User: The surface this nanobody covers on ClpS, an adaptor of the ATP-dependent Clp protease from Rhizobium, spans a helix, nearby strands and the C-terminal tail. What holds the pair together?

Target: MAENDVVLAPRVKTTPKVEKPKLYKVLLFNDDYTPREFVVMVLKYVFRADGSSAEKIMLTAHMKGSSVVAVYTKDIAETKVKEAMDLAKEAGFPLMFTAEPEE

Starting nanobody: QVQLVESGGGLVQAGGSLRLSCAASGFTLGIVDTWWYRQAPGKEREWVAAIQGNSGSTWYADSVKGRFTISRDNAKNTVYLQMNSLKPEDTAVYYCNVDKPVGRYVYENYWGQGTQVTVSA

Here is the predicted structure of the unmutated complex.
């Protein structure tokens, strides 16, 4: 057991960049079956949007096909998407969220 | 320091027209979405129209589609709501609203003070 903490930064003695966690955006997609109030409820409870923000996110998805809900690190984004989609499945709605790399 | 000032409201007969303005200071409207809302007495505030930052794409609530037109003049940092074929049901205080970016996907929400529109039969 001999390999640990070997870091080779070519030609640079200091770390030349600040490493930031890779961020994922959560997208909400429009559908014609999920009630507006349910969408707003999910946005408020799972994603902690306030009431006016939740309504705008829902309206944006309606108008543009999709809307950015929030940005998180990968693990958090995937967890939040699962929570939201589990609520929708339990309620019988086809509500769809995804988590995608921001870049 | 961000300020939104609505103007152009007033009393008008049904079938008439008004143009509302939302002038912004301390912030550039052309890079964010600008929203018009209205609130009638005893009712919840409701969305009316929106104009997308940069592209200028526009959207309308079904109740106003075909009668209202939202537009933006970037040189004046002002968004307009042209309201034609007004009905008594359009009577409300009209508000403009923006979300100013203050960080990565972090926004501060701003409302104007509103401008009263009254449509008489």
């Amino acid at each position: 057991m001999a390999e640990n903490d070997v870091v080779l930064a070519p030609r640079v003695k200091t770390t030349p960049k600040v490493e930031k966690p890779k961020l994922y955006k959560v997208l909400l997609f429009n559908d014609d079956y999920t009630p507006r109030e349910f969408v707003v409820m999910v946005l408020k409870y799972v994603f902690r949007a306030d009431g006016s923000s939740a309504e705008k996110i829902m309206l944006t998805a309606h108008m543009k096909g999709s809307s950015v809900v929030a940005v998180y690190t990968k693990d958090i984004a995937e967890t939040k998407v699962k929570e939201a989609m589990d609520l929708a499945k339990e309620a019988g709605f086809p509500l769809m969220f995804t988590a995608e790399p921001e870049e | 320091q961000v300020q939104l000032v609505e103007s152009g409201g007033g009393l008008v007969q049904a079938g008439g027209s008004l143009r509302l303005s939302c002038a912004a200071s301390g912030f550039t409207l052309g890079i964010v979405d600008t929203w018009w809302y209205r609130q009638a007495p005893g009712k919840e505030r409701e969305w009316v129209a929106a104009i997308q930052g940069n592209s200028g794409s526009t959207w309308y609530a079904d109740s106003v589609k075909g009668r209202f037109t939202i537009s933006r003049d970037n040189a004046k940092n002002t968004v307009y709501l042209q309201m034609n074929s007004l009905k008594p049901e359009d009577t409300a205080v009209y508000y403009c609203n923006v979300d100013k970016p203050v960080g990565r996907y972090v926004y501060e929400n701003y409302w104007g003070q509103g401008t009263q529109v009254t449509v008489s039969a």

Model: All structures and binding outcomes here are computed predictions, not measurements. Numbering is sequential along each chain, with no antibody scheme.

The binder's Trp35, Trp47 and Trp59 rest against the target's helix, around Leu59 and Met63. Binder Asp33 pairs with target Lys64, while binder Asn97 and Asp99 hold target Lys56. In CDR3, Arg104 and Tyr105 reach target Glu102. This design is the first template, the best so far against which each mutant is compared.

User: Would Trp35 to Asp, Trp59 to His and Tyr105 to His strengthen the binder's grip?

Model: No, the predicted grip is far weaker, with no reliable pose. Binder Trp35 covers target Lys56, Leu59 and Met63, Trp59 covers target Met63 and Lys64, and Tyr105 lies on target Val68, Val71 and Glu102. Smaller, more polar side chains probably give up too much nonpolar contact.

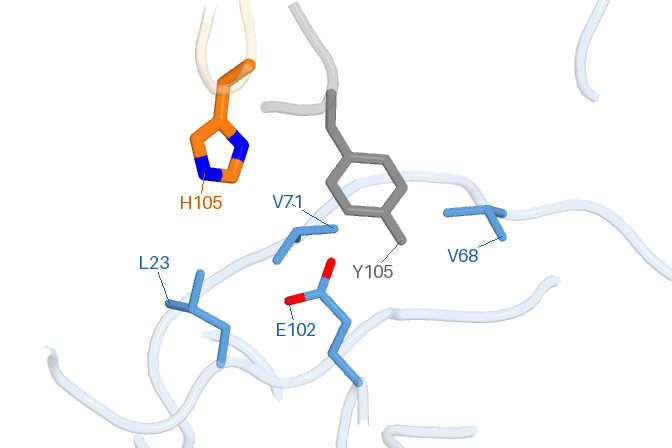
Tyr105 to His on the template's pose near target Val68, Val71 and Glu102, with the old side chain gray, the new orange and target residues blue. Dashes in these pictures mark polar contacts in a single prediction; the text follows the consensus of the predictions, so the two can differ.

User: Following Asp33 to Asn and Tyr105 to Phe, how does the binder compare?

Model: It is predicted to bind much worse, and its placement becomes uncertain. In CDR1, Asn33 lacks the charge for a salt bridge with target Lys64, while Phe105 keeps the ring but drops the hydroxyl. The lost charge is a plausible cause, though untested alone.

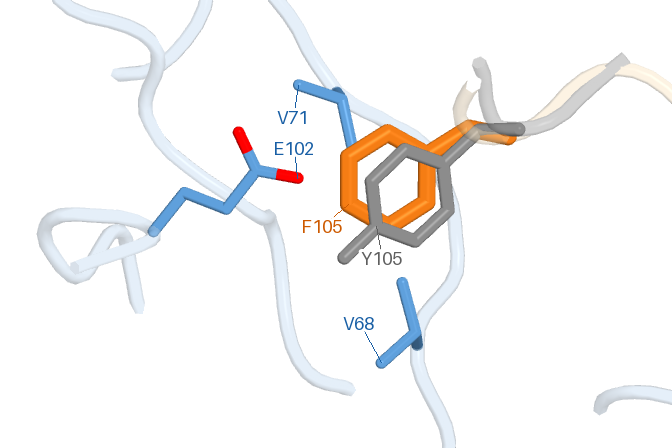
Tyr105 to Phe on the template's pose, beside target Val68, Val71 and Glu102.

User: Is the mutant with Asn97 to Gln, Asp99 to His and Tyr105 to Leu better, worse or the same?

Model: Far worse in the prediction, without a dependable pose. CDR3's Asn97 hydrogen-bonds to target Lys56, and Asp99 forms a salt bridge with it. Lengthening one and neutralizing the other may release that lysine, though Leu105 could contribute too.

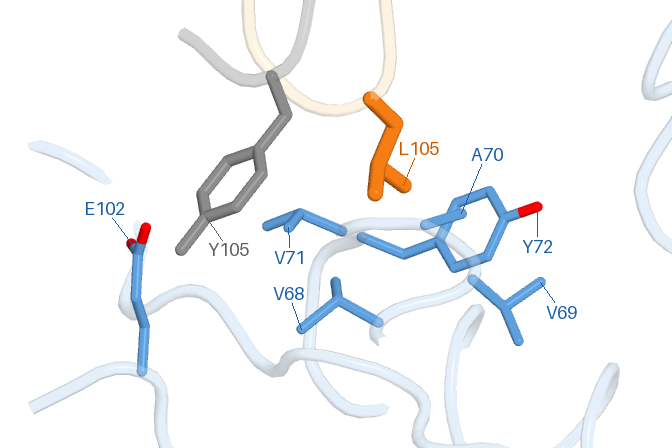
Tyr105 to Leu on the template's pose, near target Val68, Val71 and Glu102.

User: Tell me what Asn97 to Gly, Arg104 to Phe and Tyr105 to Glu do to affinity.

Model: They lower predicted affinity sharply, leaving the pose unresolved. Gly97 has no side chain to offer target Lys56, Phe104 cannot keep arginine's salt bridge with target Glu102, and Glu105 brings negative charge toward that same glutamate. Any of these could matter.

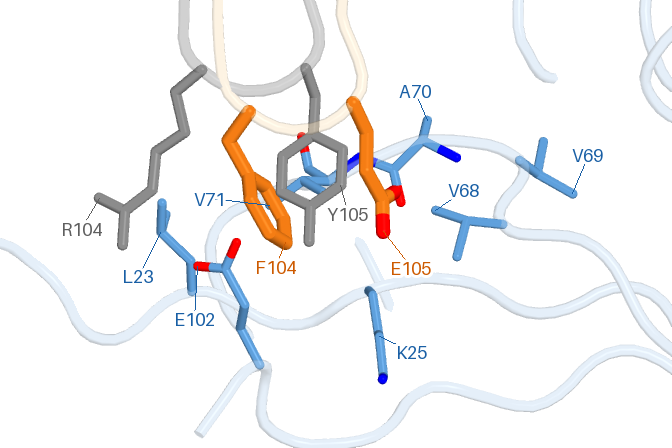
Tyr105 to Glu and Arg104 to Phe on the template's pose, near target Lys25, Val71 and Glu102.

User: Would Gly56 to Ser tighten the grip?

Model: Yes, predicted binding strengthens, and this mutant becomes the template. Neither residue at this CDR2 position steadily touches the target, so contacts do not explain the gain. Serine, being less flexible, might steady the loop.

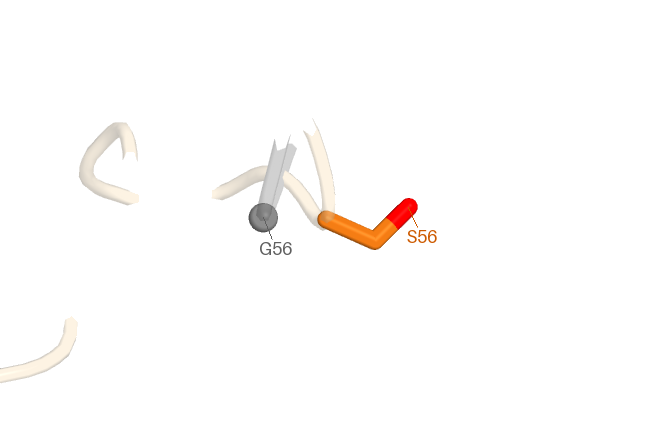
Gly56 to Ser, with the old binder laid onto the new pose and no target residue close enough to draw.

User: After Gln52 to Glu and Asn109 to Ser, how does binding compare?

Model: It is predicted to be better, and both swaps carry forward. CDR2's Gln52 already leans on target Lys64; the similarly shaped glutamate keeps that contact and adds a salt bridge. Binder position 109 only grazes target Lys56 either way, so the new charge pair is the likelier explanation.

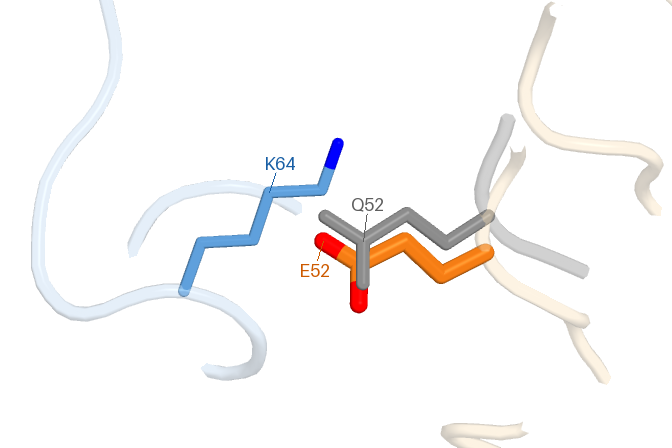
Gln52 to Glu beside target Lys64.

User: Is Thr34 to Val with Glu52 to Lys and Tyr105 to Gly better, worse or the same?

Model: Much worse, by prediction, with no trustworthy pose. Binder Lys52 would face target Lys64 with a like charge, and Gly105 removes the ring lying on the target's valines. Binder Thr34 has no steady target contact to lose.

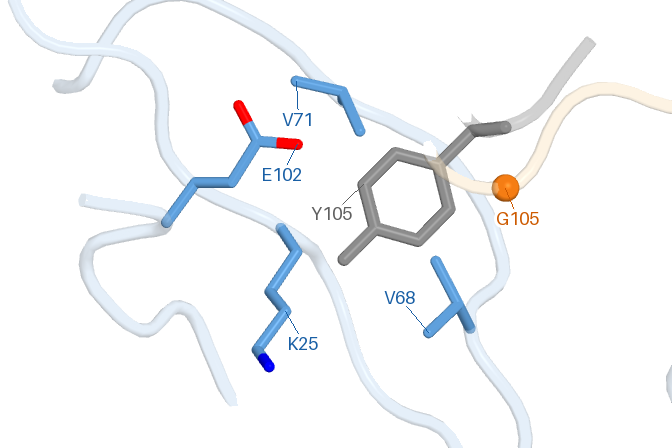
Tyr105 to Gly on the template's pose, near target Val68, Val71 and Glu102.

User: What do Glu52 to Gln, Lys100 to Arg and Ser109 to Asp do to affinity?

Model: They cut predicted affinity heavily. Binder Gln52 still touches target Lys64 but loses the salt bridge. In CDR3, Asp109 gains one with target Lys56, and position 100 still lacks steady contact. Salt bridges seem not to be interchangeable, perhaps because binder Asp99 already serves that lysine.

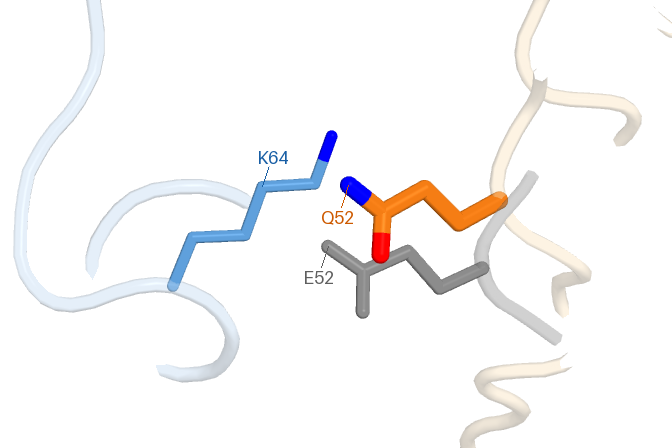
Glu52 to Gln beside target Lys64.

User: Would Ser57 to Lys, Tyr105 to Asp and Val106 to Arg strengthen the grip?

Model: Yes, the modelled grip is stronger, making this the template. Where binder Val106 had no steady contact, arginine lies against target Val71 and pairs with Glu102, a salt bridge that binder Arg104 gives up. Binder Asp105 leaves the valines for target Lys25 and sits close to Glu102 despite their like charges, which Arg106 may offset. CDR2's Lys57 makes no steady contact here.

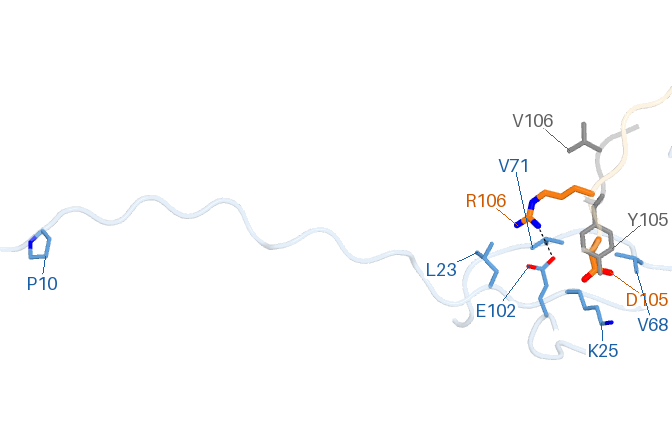
Tyr105 to Asp and Val106 to Arg near target Lys25, Val71 and Glu102.

User: Following Asp33 to Pro and Arg106 to Gln, how does the binder compare?

Model: Predicted binding is far poorer, and no clear pose emerges. The swaps remove the charges that pair with target Lys64 and Glu102, probably loosening both ends of the interface. Proline may also distort CDR1.

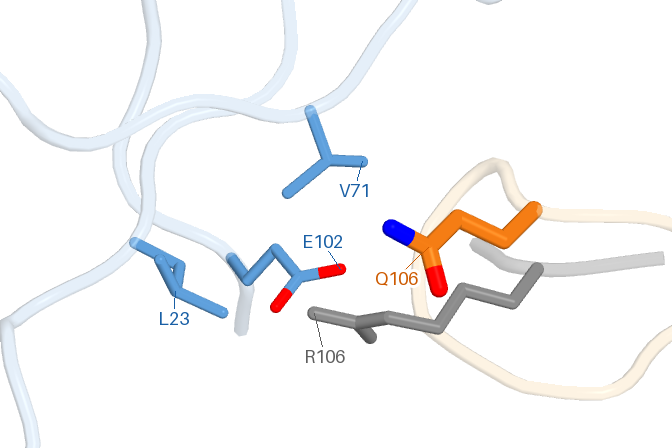
Arg106 to Gln on the template's pose, near target Leu23, Val71 and Glu102.

User: Is Asn97 to Lys with Asp105 to Glu and Arg106 to Gly better, worse or the same?

Model: Far worse as modelled, with the placement in doubt. Binder Lys97 puts a positive charge where asparagine hydrogen-bonds to target Lys56. Binder Glu105 keeps an acid near target Glu102, now without Arg106 to balance it. Repulsion at either site is plausible.

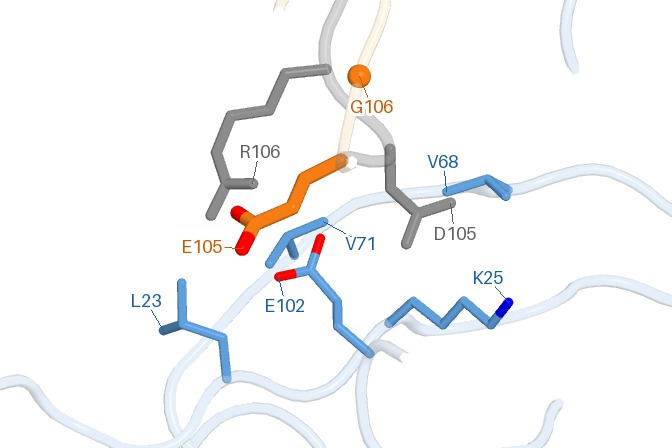
Asp105 to Glu and Arg106 to Gly on the template's pose, near target Lys25, Val71 and Glu102.

User: Tell me what Gly53 to Ser, Trp59 to Ile and Arg104 to Leu do to affinity.

Model: They raise predicted affinity, and all three enter the template. In CDR2, Trp59 by now touches only target Met63, whereas the compact isoleucine reaches Leu59 as well; Ser53 just brushes target Lys64. Binder Leu104 rests against target Glu102 and Glu103, giving up the salt bridge arginine had formed with Glu103.

Binder Asp33 now packs against target Met63 and Lys64, and binder Ala50 meets Met63 as Trp47 leaves it. A closer fit on the helix may explain the gain, though no swap is isolated.

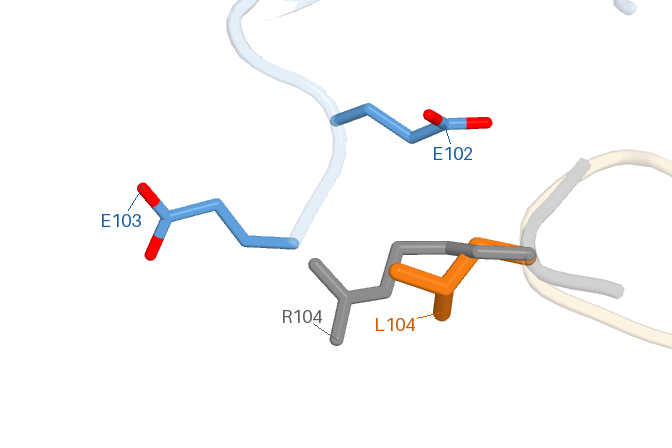
Arg104 to Leu beside target Glu102 and Glu103.

User: Would Trp35 to Leu, Ala50 to Phe and Ile59 to Trp strengthen the grip?

Model: No, the predicted grip weakens greatly, with no convincing pose. All three positions touch target Met63. Binder Leu35 offers less surface than tryptophan, while Phe50 and Trp59 probably crowd spaces that smaller side chains fit.

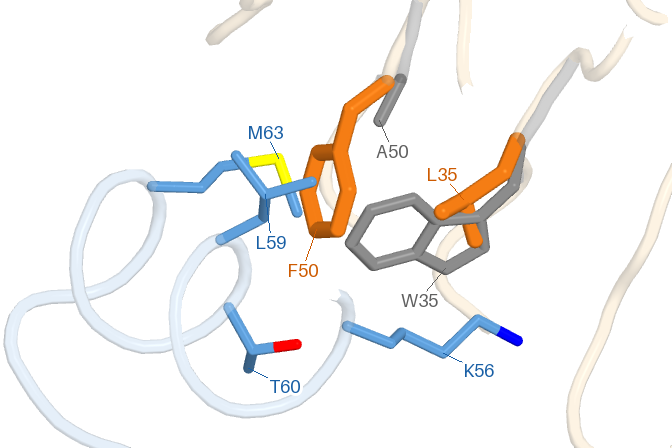
Trp35 to Leu and Ala50 to Phe on the template's pose, near target Lys56, Leu59 and Met63.

User: After Ile51 to Val and Ile59 to Tyr, how does binding compare?

Model: It is predicted to be much worse. Binder Tyr59 keeps target Met63 but loses Leu59, and Val51 loses a faint touch on Met63. Binder Asp33 stops packing against the helix and Glu52 loses its salt bridge with target Lys64, although Asp99 gains packing on target Lys56. The ring may nudge the binder out of its close fit.

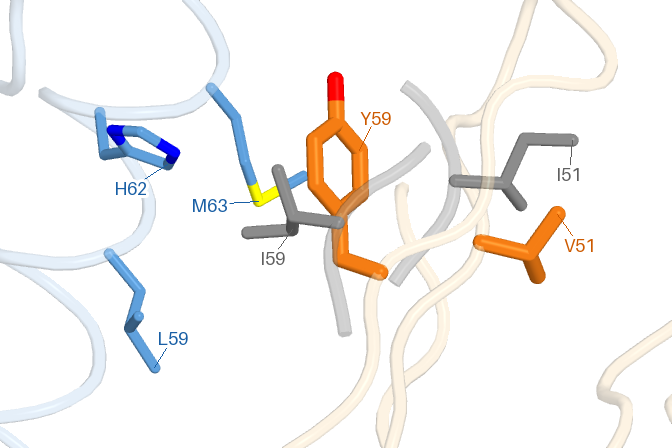
Ile59 to Tyr and Ile51 to Val near target Leu59, His62 and Met63.

User: Is Asp33 to Val with Ile51 to Val and Arg106 to Lys better, worse or the same?

Model: Far worse in the prediction, with no settled pose. Binder Val33 cannot form aspartate's salt bridge with target Lys64. Binder Lys106 stays positive but may pair differently with target Glu102, and Val51 shortens a marginal contact, so the cause is uncertain.

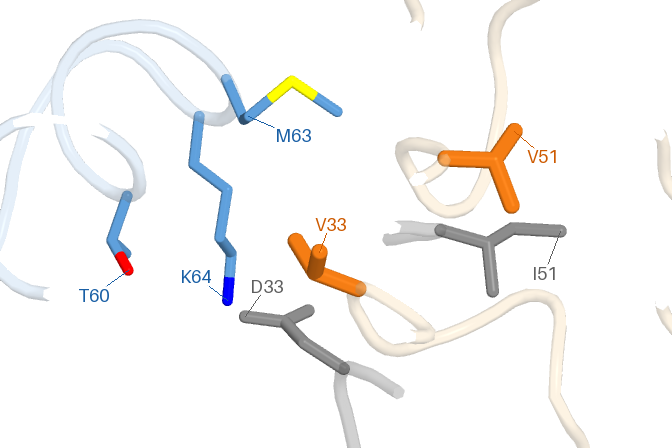
Asp33 to Val and Ile51 to Val on the template's pose, near target Thr60, Met63 and Lys64.

User: What do Asp33 to Ser and Ser53 to Ala do to affinity?

Model: Predicted affinity falls steeply, and the pose is unreliable. Binder Ser53 only skims target Lys64, so suspicion falls on position 33, where serine lacks aspartate's charge and reach.

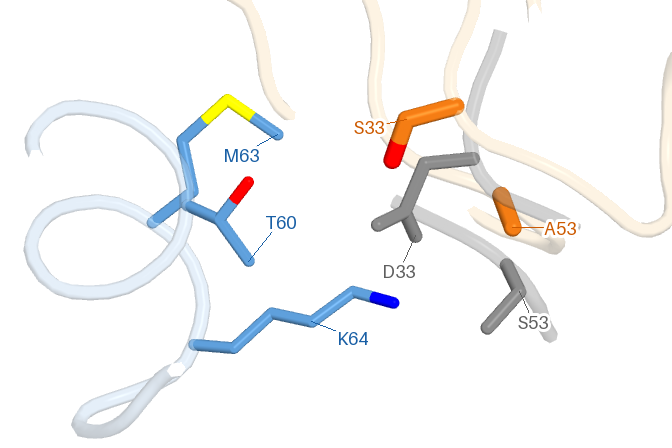
Asp33 to Ser and Ser53 to Ala on the template's pose, near target Thr60, Met63 and Lys64.

User: Would Asp33 to Phe, Leu104 to Arg and Asp105 to Gly tighten the grip?

Model: No, the modelled grip is far weaker, with no firm placement. Binder Phe33 replaces the acid at target Lys64 with a bulky ring, and Gly105 drops the side chain touching target Lys25, Val68 and Glu102. Arg104 served in earlier templates, making it a less likely cause.

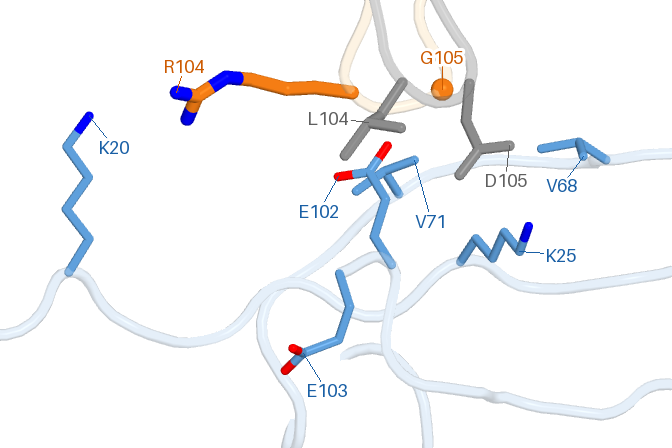
Asp105 to Gly and Leu104 to Arg on the template's pose, near target Lys25, Glu102 and Glu103.

User: Following Glu52 to Trp, how does the binder compare?

Model: It is predicted to bind far worse. Tryptophan still touches target Met63 and Lys64 but cannot form the salt bridge. Binder Asp33 loses its packing on both, and Trp35 slips off Met63. This lone swap suggests that bulk cannot stand in for a well-fitted acid.

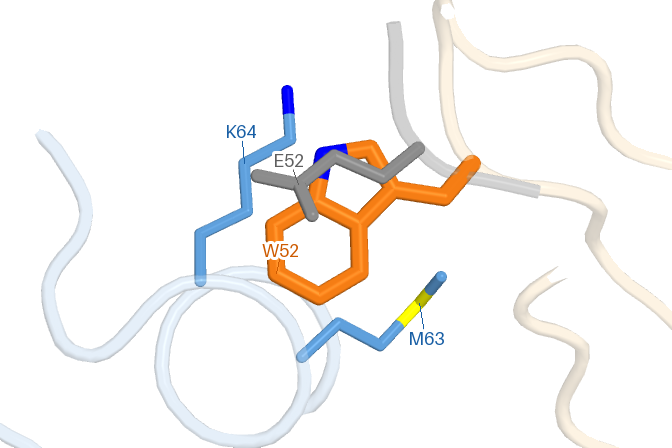
Glu52 to Trp beside target Met63 and Lys64.

User: Which design comes out best, and what does this target want?

Model: The template that took in Gly53 to Ser, Trp59 to Ile and Arg104 to Leu is best, predicted with a confident interface to bind far better than the start.

Final nanobody: QVQLVESGGGLVQAGGSLRLSCAASGFTLGIVDTWWYRQAPGKEREWVAAIESNSSKTIYADSVKGRFTISRDNAKNTVYLQMNSLKPEDTAVYYCNVDKPVGLDRYESYWGQGTQVTVSA

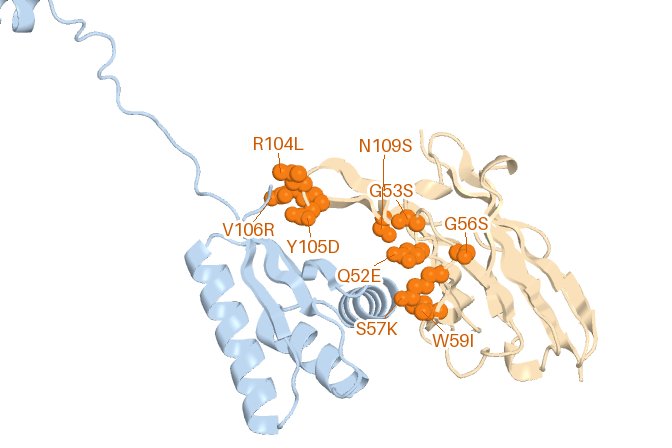
The whole final complex, with the target pale blue, the binder pale orange and side chains that differ from the start as orange spheres.

The predictions favor acids at binder positions 33 and 52 for target Lys64, and Asn97 with Asp99 for target Lys56. Target Leu59 and Met63 suit a fitted nonpolar surface of binder Trp35, small Ala50 and branched Ile59. In the final model, binder Lys57 also hydrogen-bonds to the backbone of target Met63. The acidic tail is served by binder Arg106, with Leu104 and Asp105 alongside, and Ser56 helps without touching the target.

The predictions argue against removing the acids at target Lys64, facing either helix lysine with positive charge, shrinking binder Trp35, or adding rings at binder positions 50, 52 and 59 in the final fit. Most of these preferences are inferred from combined swaps; only Gly56 to Ser and Glu52 to Trp are tested alone.